Client: The target is the Hpt protein from Sediminispirochaeta.

Target sequence: MRCMETIIHFDAAESALRLDRETLLMLLDAFFSTREDYIKPIKGAIESRDAEALRSEAHRLKGAANNLRVTKIGTLAQTLEKSSSDADPSLLLSTLEQIEVSFSAGEKELSVLKSEV

Starting antibody Fv, with each chain numbered sequentially: VH: EVQLQESGPSLVKPSQTLSLTCSVTGDLVSRRVWSWIRKFPGNKLEYMGYIFDEGTVAYHPSLKSRISITRDTSKNQYYLQLNSVTTEDTATYYCASLTGEVWGAGTTVTVSS VL: DIVLTQSPATLSVTPGDSVSLSCRASQSILNLLHWYQQKSHESPRLLIKYATQSLSGIPSRFSGSGSGTDFTLSINSVETEDFGMYFCQQLFKFPLTFGGGTKLEIK

A model of the two together, with the target as the first chain:
């Protein structure tokens, strides 16, 4: 089994946002539960070759992820945000696949965080 | 002491956009997570969504195609916009802190021709 | 969505009675449940946070218990100002949801 990369930097988020544990868990839960609100527009922008839409939607995901200290998703979103207008769609879709994997891994981490006292 | 006050129209026609303002006093709008909640006739409460900042919002799935929650830190306010309303959107609308320690007085909005 | 079922729907009591209001969740929500009171023509008031935590300014006759799926709000020696609606809310999983309420009324 591969070593799991940390997706949610919870202590950093708690300190930076000055939110109690339960409030931060609710924000994280909403972020992960609404992943399709980010993934679908990004995928659509890549497939339609709409560079402005891709930049805008990637910027939105980057902001939300980094604010919650879900920094791997933020970094991957930044890669999409800074991609050139003539970037290969298959490479952009590969980056989106890494985002989807990171969402799934983060959801597992969140389940563990919710169960801890 | 933190206080919340809703303002906006009491009557909206079907297909129009409902726009409400929550004015925050006693704290900065940037310091808390703020929500919109509505109470339908018959005492059913629905959590509509929340905002922490421009990049951190969440909307009830049934509303996500027509809802927007925004804030203005210079005016110390946050806002609800609900597009394409129907009579089923008739309710009392509340602004509140996310965890429910502070609520506004509520504003009743009727959607009717 | 997590469904919260409150029972009974209406509870008729005499001032001085002690009562228990039930909230049952469709799945475990740990201790992430709030209780609210709402009197006629008022906004909701937070009574109990996280199933059991009391709040400053809330009379000590209100207490909460339970975890997981079964939660109880207890009112020891009901007073006339306690009549109104009582709602539970889960804070475990988005979308956040409320129970249907219990009306506490004078017998």
């Amino acid at each position: 089994m591969r070593c799991m990369e940390t997706i949610i930097h919870f202590d950093a988020a708690e300190s930076a946002l000055r939110l109690d544990r339960e409030t931060l868990l609710m924000l994280l839960d909403a972020f992960f539960s609404t992943r399709e609100d980010y993934i679908k527009p990004i995928k659509g922008a890549i497939e339609s070759r709409d560079a402005e839409a891709l930049r805008s939607e990637a910027h939105r995901l980057k902001g939300a992820a980094n604010n919650l200290r879900v920094t791997k998703i933020g970094t991957l979103a930044q890669t999409l945000e800074k991609s050139s207008s003539d970037a290969d769609p298959s490479l952009l879709l590969s980056t989106l696949e890494q985002i989807e994997v990171s969402f799934s891994a983060g959801e597992k981490e969140l389940s563990v965080l919710k169960s801890e006292v | 002491e933190v206080q919340l006050q809703e303002s906006g129209p009491s009557l909206v026609k079907p297909s129009q956009t409902l726009s409400l303002t929550c004015s925050v006093t006693g704290d900065l709008v940037s310091r808390r997570v703020w929500s919109w909640i509505r109470k339908f006739p018959g005492n059913k409460l629905e959590y509509m969504g929340y905002i922490f900042d421009e990049g951190t919002v969440a909307y009830h799935p049934s509303l996500k195609s027509r809802i927007s929650i925004t804030r203005d830190t210079s005016k110390n306010q946050y806002y609800l916009q609900l597009n394409s309303v129907t009579t089923e959107d008739t309710a009392t609308y509340y602004c509140a802190s996310l965890t429910g320690e502070v609520w506004g007085a509520g504003t009743t909005v009727t959607v009717s021709s | 969505d997590i469904v919260l079922t409150q029972s009974p729907a209406t509870l008729s009591v005499t001032p001085g009675d002690s009562v228990s209001l039930s909230c049952r969740a469709s799945q475990s929500i740990l201790n992430l449940l709030h209780w609210y009171q709402q009197k006629s023509h008022e906004s909701p008031r937070l009574l109990i946070k996280y199933a059991t935590q009391s709040l400053s300014g809330i009379p000590s006759r209100f207490s909460g218990s339970g975890s997981g799926t079964d939660f109880t709000l207890s009112i020891n020696s009901v007073e006339t100002e306690d009549f109104g609606m009582y709602f539970c809310q889960q804070l475990f999983k988005f979308p956040l949801t409320f129970g249907g309420g219990t009306k506490l009324e004078i017998k």

Consultant: All structures and binding effects here are computed predictions rather than laboratory measurements.

Client: In the first trial, does VL K93->N with VL F94->P help, hurt, or do neither?

Consultant: It hurts badly in the prediction. In CDR-L3, K93 forms a salt bridge with target D29, while F94 rests on target A30 and T34 and hydrogen-bonds to D29 through its backbone. The variant has no reliable pose. Asparagine lacks the charge and proline lacks a backbone NH, so either could be responsible.

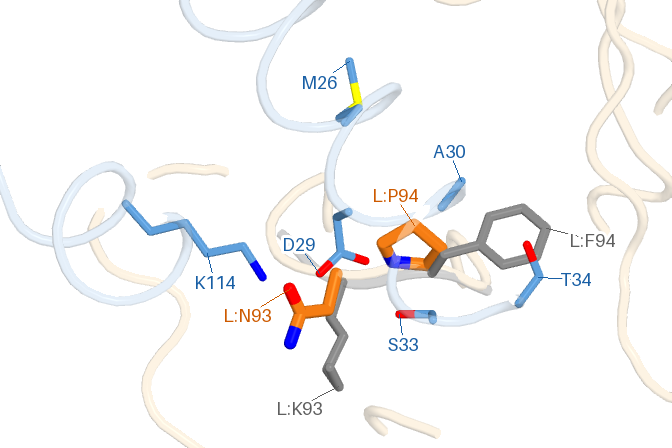
VL K93->N and F94->P overlaid on the earlier pose near target D29, A30 and T34, with old side chains gray, new ones orange and target residues blue. Throughout, dashed lines are the polar contacts of just the one model drawn; a bond that most other predictions lack is treated as absent in the text.

Client: Does VH D53->N improve recognition of the target?

Consultant: No, predicted recognition is about the same. Both side chains hydrogen-bond from CDR-H2 to target N67, so the negative charge seems dispensable. The starting design remains the running best.

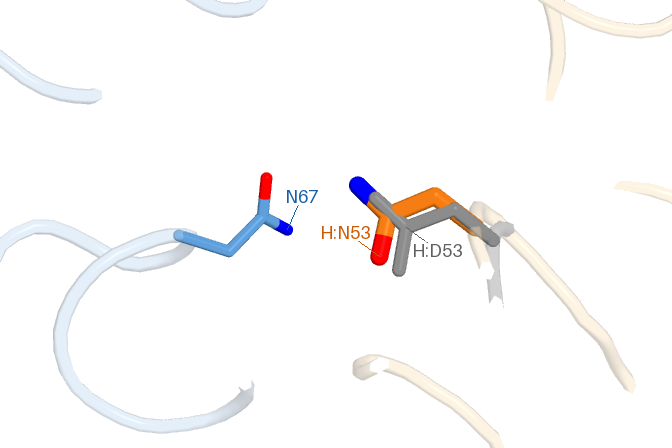
VH D53->N beside target N67.

Client: What does VL Y50->I with VL F94->I do to binding?

Consultant: It greatly weakens predicted binding. Y50 in CDR-L2 lies against target E22, and F94 covers target A30 and T34. Isoleucine is hydrophobic but lacks their broad, flat faces, which may be why no dependable pose emerges.

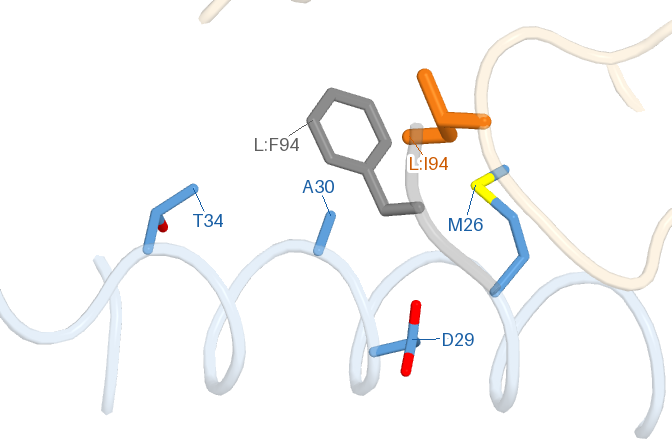
VL F94->I near target D29, A30 and T34.

Client: Evaluate the effect of VL Y50->T with VL L91->E on affinity.

Consultant: Predicted affinity falls sharply, and the pose is uncertain. Threonine shortens the reach toward target E22. In CDR-L3, glutamate replaces a leucine touching target M26, plausibly putting a charge against a greasy surface and near the acidic E22.

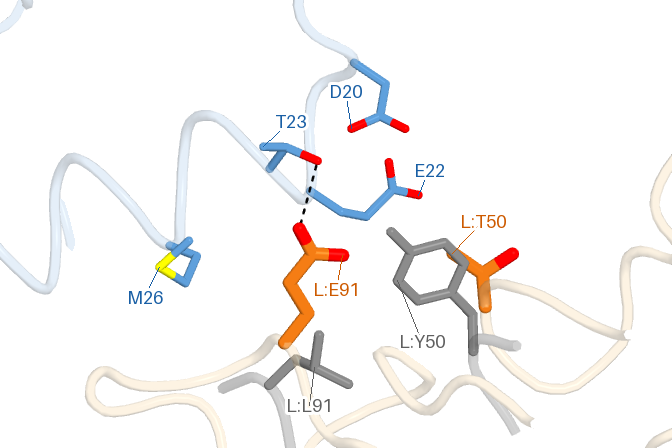
VL Y50->T and L91->E near target E22, T23 and M26.

Client: Give me a call on VH Y50->K: keep, cut, or indifferent?

Consultant: Cut; predicted binding is far worse. This CDR-H2 tyrosine sits against target L27 and A30, and with lysine the complex cannot be placed reliably. That nonpolar patch probably suits a ring much better than a flexible, charged chain.

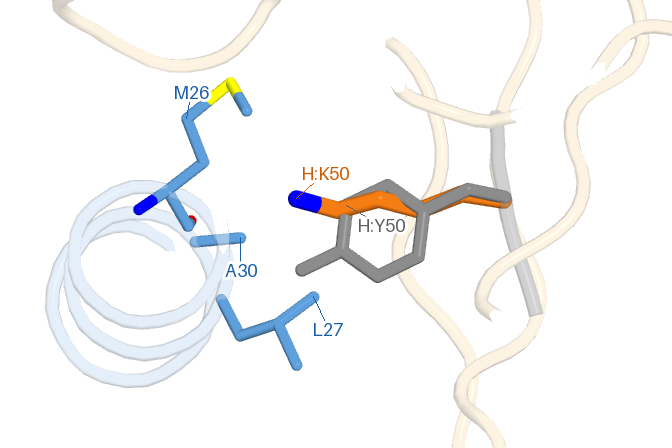
VH Y50->K overlaid on the earlier pose near target M26, L27 and A30.

Client: Relative to the running best, is VL F92->R with VL F94->E tighter or looser?

Consultant: Much looser, as modelled, with no trustworthy pose. F92 in CDR-L3 leans on target K114, and F94 binds beside target D29. Each replacement removes a ring and may bring like charges together: arginine by K114, glutamate by D29.

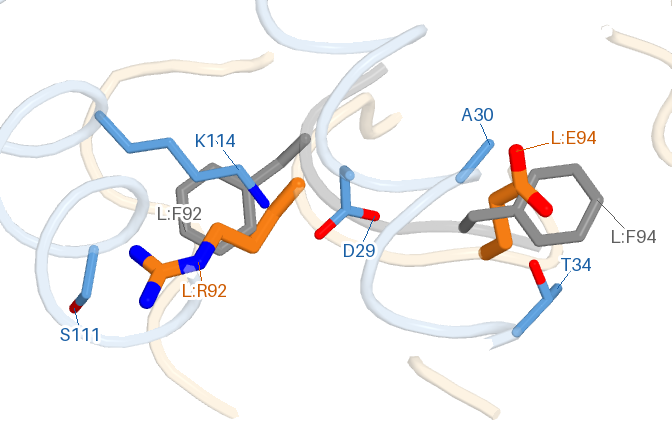
VL F92->R and F94->E near target D29, A30, T34 and K114.

Client: Rate VL L91->F with VL F92->W.

Consultant: It helps in the prediction. F91 keeps the leucine's contact with target M26 and also reaches target E22. W92 stays against target K114, though the backbone hydrogen bond there disappears. Larger rings may fill the interface better, but neither mutation can take the credit alone. Both enter the running best.

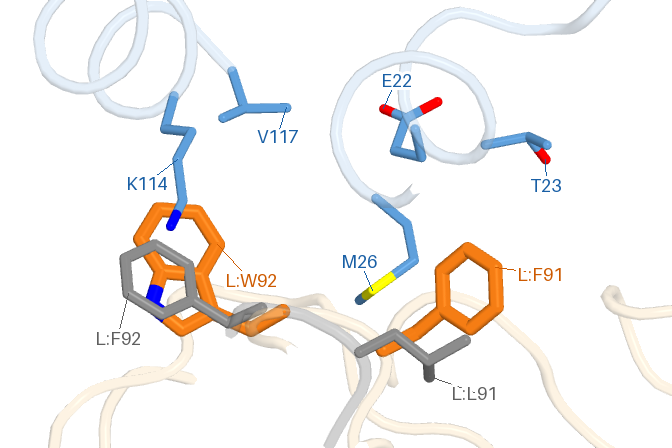
VL L91->F and F92->W near target E22, M26 and K114.

Client: Does VH T56->S with VH L98->Y improve recognition?

Consultant: No, predicted recognition worsens greatly. T56 in CDR-H2 touches target L27 and hydrogen-bonds to target N67, while L98 in CDR-H3 meets target T23. Serine gives up a methyl group and tyrosine may crowd its site, but the new pose is too uncertain to tell.

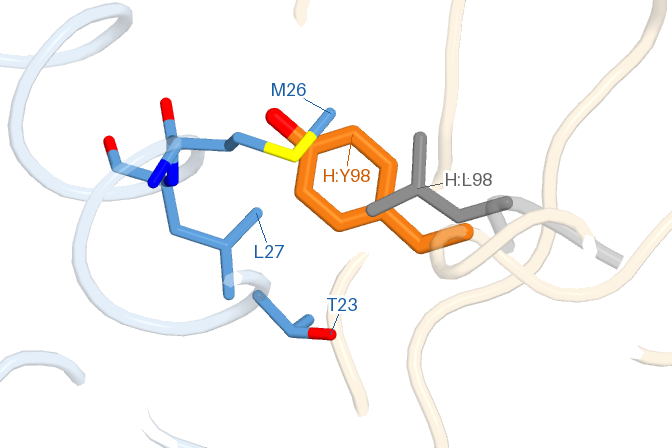
VH L98->Y near target T23, M26 and L27.

Client: What happens to binding with VH V33->A and VL Y50->F?

Consultant: Predicted binding is far weaker, with no settled pose. V33 in CDR-H1 nestles against target L19, T23 and L27, where alanine could leave a gap. Phenylalanine keeps the ring that faces target E22 but loses a hydroxyl suited to those polar surroundings.

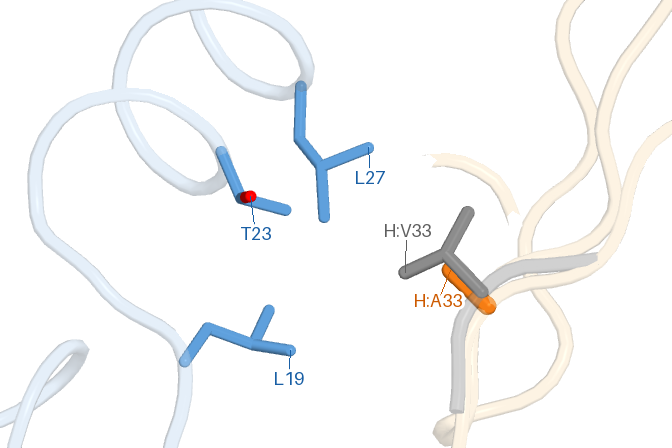
VH V33->A overlaid on the earlier pose near target L19, T23 and L27.

Client: How does VH D53->G affect affinity?

Consultant: Predicted affinity increases. Glycine gives up the hydrogen bond to target N67 and makes no lasting contact itself. Its neighbor VH F52 now reaches target N67 and L68, although it leaves target L19, and VH V33 leaves target L19 and L27. Since asparagine changed little here, glycine may work by giving the loop room or flexibility to reseat F52. It joins the running best.

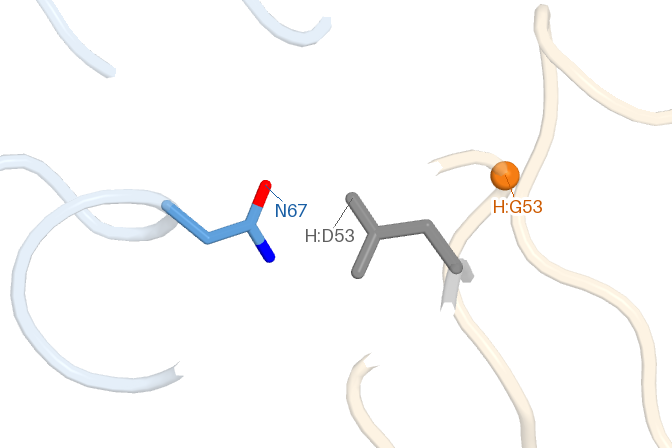
VH D53->G beside target N67.

Client: Keep or cut VH E54->Y with VL L30->F?

Consultant: Cut; modelled binding worsens greatly. E54 in CDR-H2 rests on target N67, and L30 in CDR-L1 touches target V117. The rings may be too bulky, though without a credible pose the cause stays open.

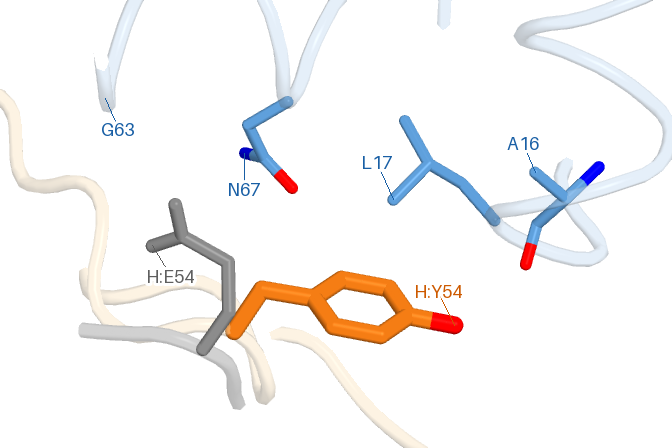
VH E54->Y overlaid on the earlier pose near target L17, G63 and N67.

Client: Is VH F52->I with VL F94->G tighter or looser?

Consultant: Far looser in the prediction, and the pose is unresolved. F52 spans target L17, L27, N67 and L68, a largely hydrophobic pocket that isoleucine probably fills less well. Glycine also removes the whole side chain covering target A30 and T34.

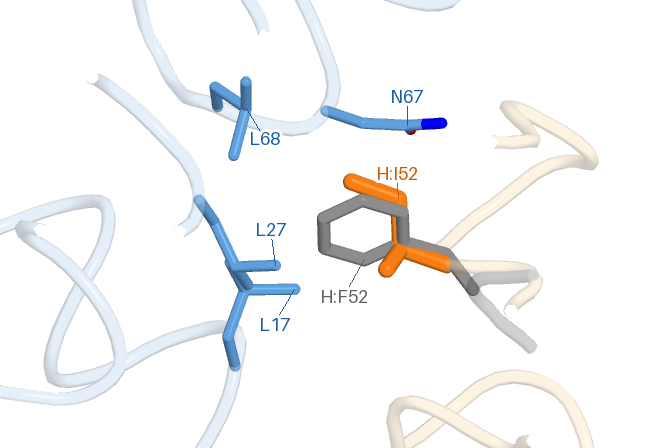
VH F52->I near target L17, L27, N67 and L68.

Client: Does VH F52->I with VH T56->V help or hurt?

Consultant: It hurts, by the prediction. I52 keeps target L68 but loses L17, L27 and N67. V56 retains threonine's contact with target A64 and adds N67. The lost ring looks the likelier cause, although the pair does not isolate it.

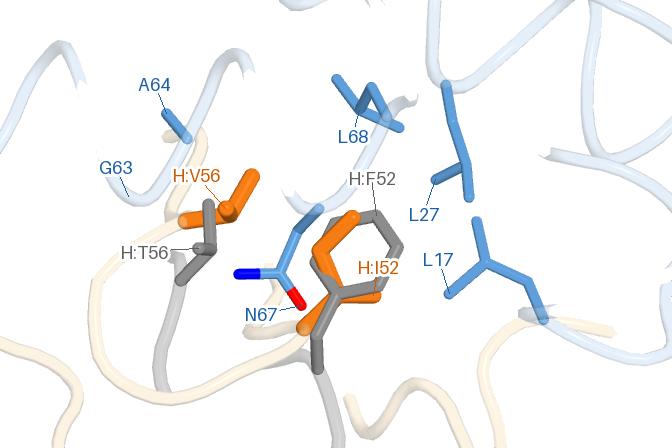
VH F52->I and T56->V near target L17, L27, A64, N67 and L68.

Client: Does VH Y50->W with VL N31->H improve recognition?

Consultant: Yes, predicted recognition improves. In the running best, VH Y50 touches only target L27, whereas tryptophan spreads across M26, L27 and A30. In CDR-L1, histidine hydrogen-bonds to target E22, where asparagine had no stable contact. VL Y50 also gains a hydrogen bond to target T23. Broader nonpolar coverage and new polar bonds could both contribute, and both mutations carry forward.

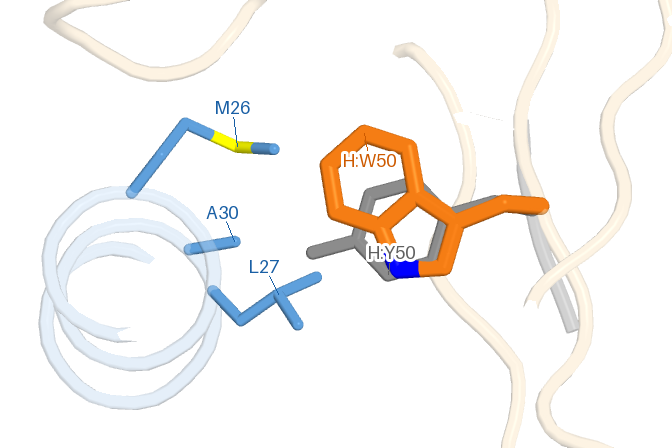
VH Y50->W near target M26, L27 and A30.

Client: What does VL Y50->R do to binding?

Consultant: Nothing notable; predicted binding holds steady. Tyrosine hydrogen-bonds to target D20 and T23 and lies against D20 and E22. Arginine forms salt bridges with D20 and E22 instead, apparently an even trade at this acidic patch. The running best keeps tyrosine.

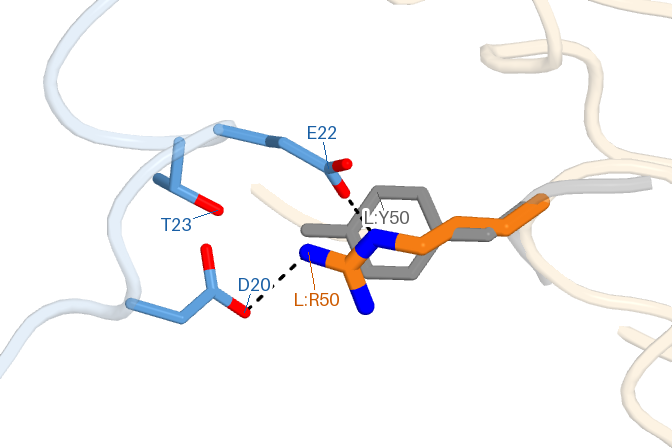
VL Y50->R near target D20, E22 and T23.

Client: Evaluate VH E54->W with VL F94->H.

Consultant: Predicted affinity decreases. Tryptophan only grazes target N67, where glutamate sat closely. H94 keeps the backbone bond to target D29 and the contact with A30, but loses T34. The hydrogen bonds from VL H31 to target E22 and VL Y50 to target T23 also go, suggesting a wider shift in fit.

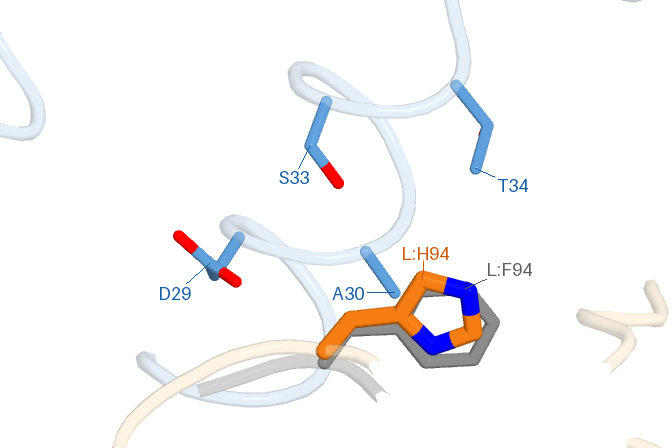
VL F94->H near target D29, A30 and T34.

Client: What is your call on VH E54->G with VL F94->L?

Consultant: Cut; predicted binding is much worse. Glycine gives up the contact with target N67. Leucine still touches target A30 but loses T34 and the backbone bond to D29, so hydrophobicity alone may not be enough there.

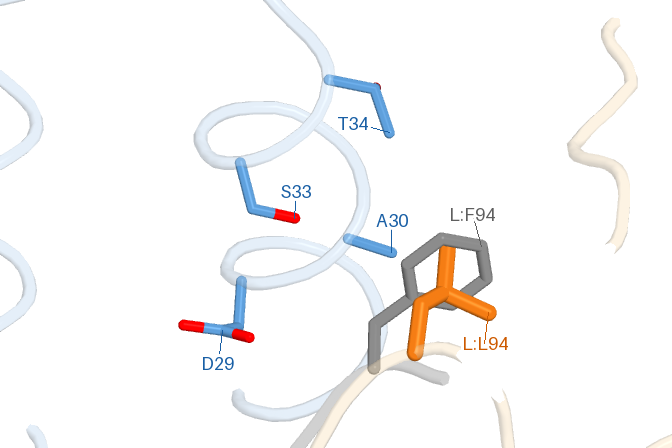
VL F94->L near target D29, A30 and T34.

Client: Is VL F91->L with VL F94->P tighter or looser than the running best?

Consultant: Far looser, as computed. F91 lies against target T23 and M26, while leucine merely brushes M26. Proline keeps target A30 but loses T34 and cannot donate a backbone hydrogen bond to D29. Together they probably loosen the hold of CDR-L3 on this helix.

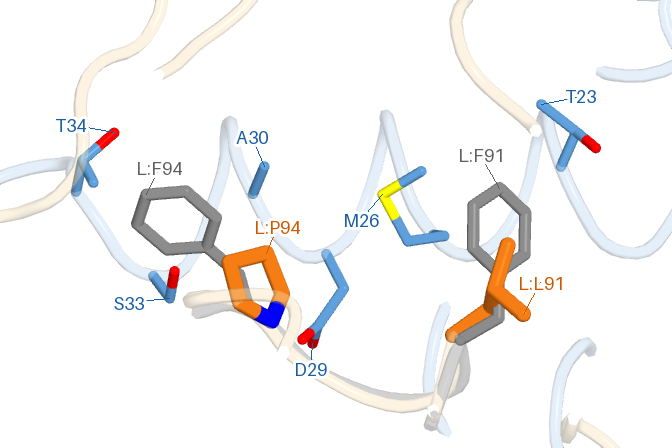
VL F91->L and F94->P near target T23, M26, D29, A30 and T34.

Client: Which design is best overall?

Consultant: The one carrying VH Y50->W and D53->G with VL N31->H, L91->F and F92->W. It is predicted to bind far better than the start, and its interface is modelled with confidence.

Final sequence: VH: EVQLQESGPSLVKPSQTLSLTCSVTGDLVSRRVWSWIRKFPGNKLEYMGWIFGEGTVAYHPSLKSRISITRDTSKNQYYLQLNSVTTEDTATYYCASLTGEVWGAGTTVTVSS VL: DIVLTQSPATLSVTPGDSVSLSCRASQSILHLLHWYQQKSHESPRLLIKYATQSLSGIPSRFSGSGSGTDFTLSINSVETEDFGMYFCQQFWKFPLTFGGGTKLEIK

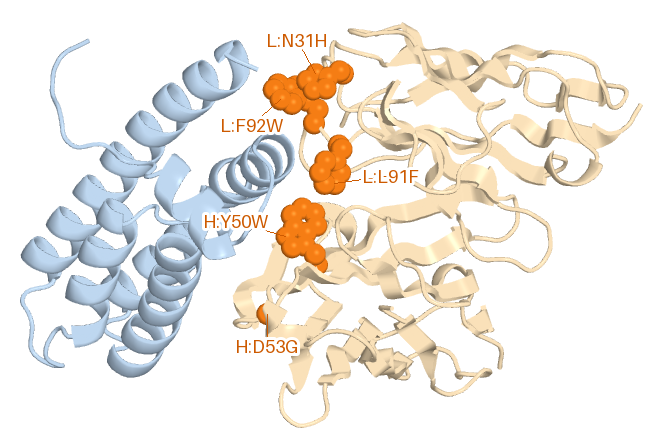
The whole final complex, with the target pale blue, the binder pale orange and side chains that differ from the start as orange spheres.

Client: What does this target want from a binder?

Consultant: The predictions favor broad aromatic side chains over the helical face at target M26, L27 and A30. VH W50, VL F91 and VL F94 cover it, supported by VH L98 and VL L96. VH F52 fills the neighboring pocket by target L17 and L68, apparently helped by glycine at VH 53, and VL W92 rests on target K114.

Around that core, they favor partners for the target's acidic residues: VL H31 for E22, tyrosine or arginine at VL 50 for D20 and E22, and the VL 94 backbone for D29. The framework residue VH K64 pairs with target D37.

They disfavor lysine at VH 50 and, less certainly, charges at VL 91, 92 and 94 or a smaller side chain at VH 52. Every variant replacing VL F94 or VH E54 fares worse, though always alongside another mutation, so keeping both is the cautious choice.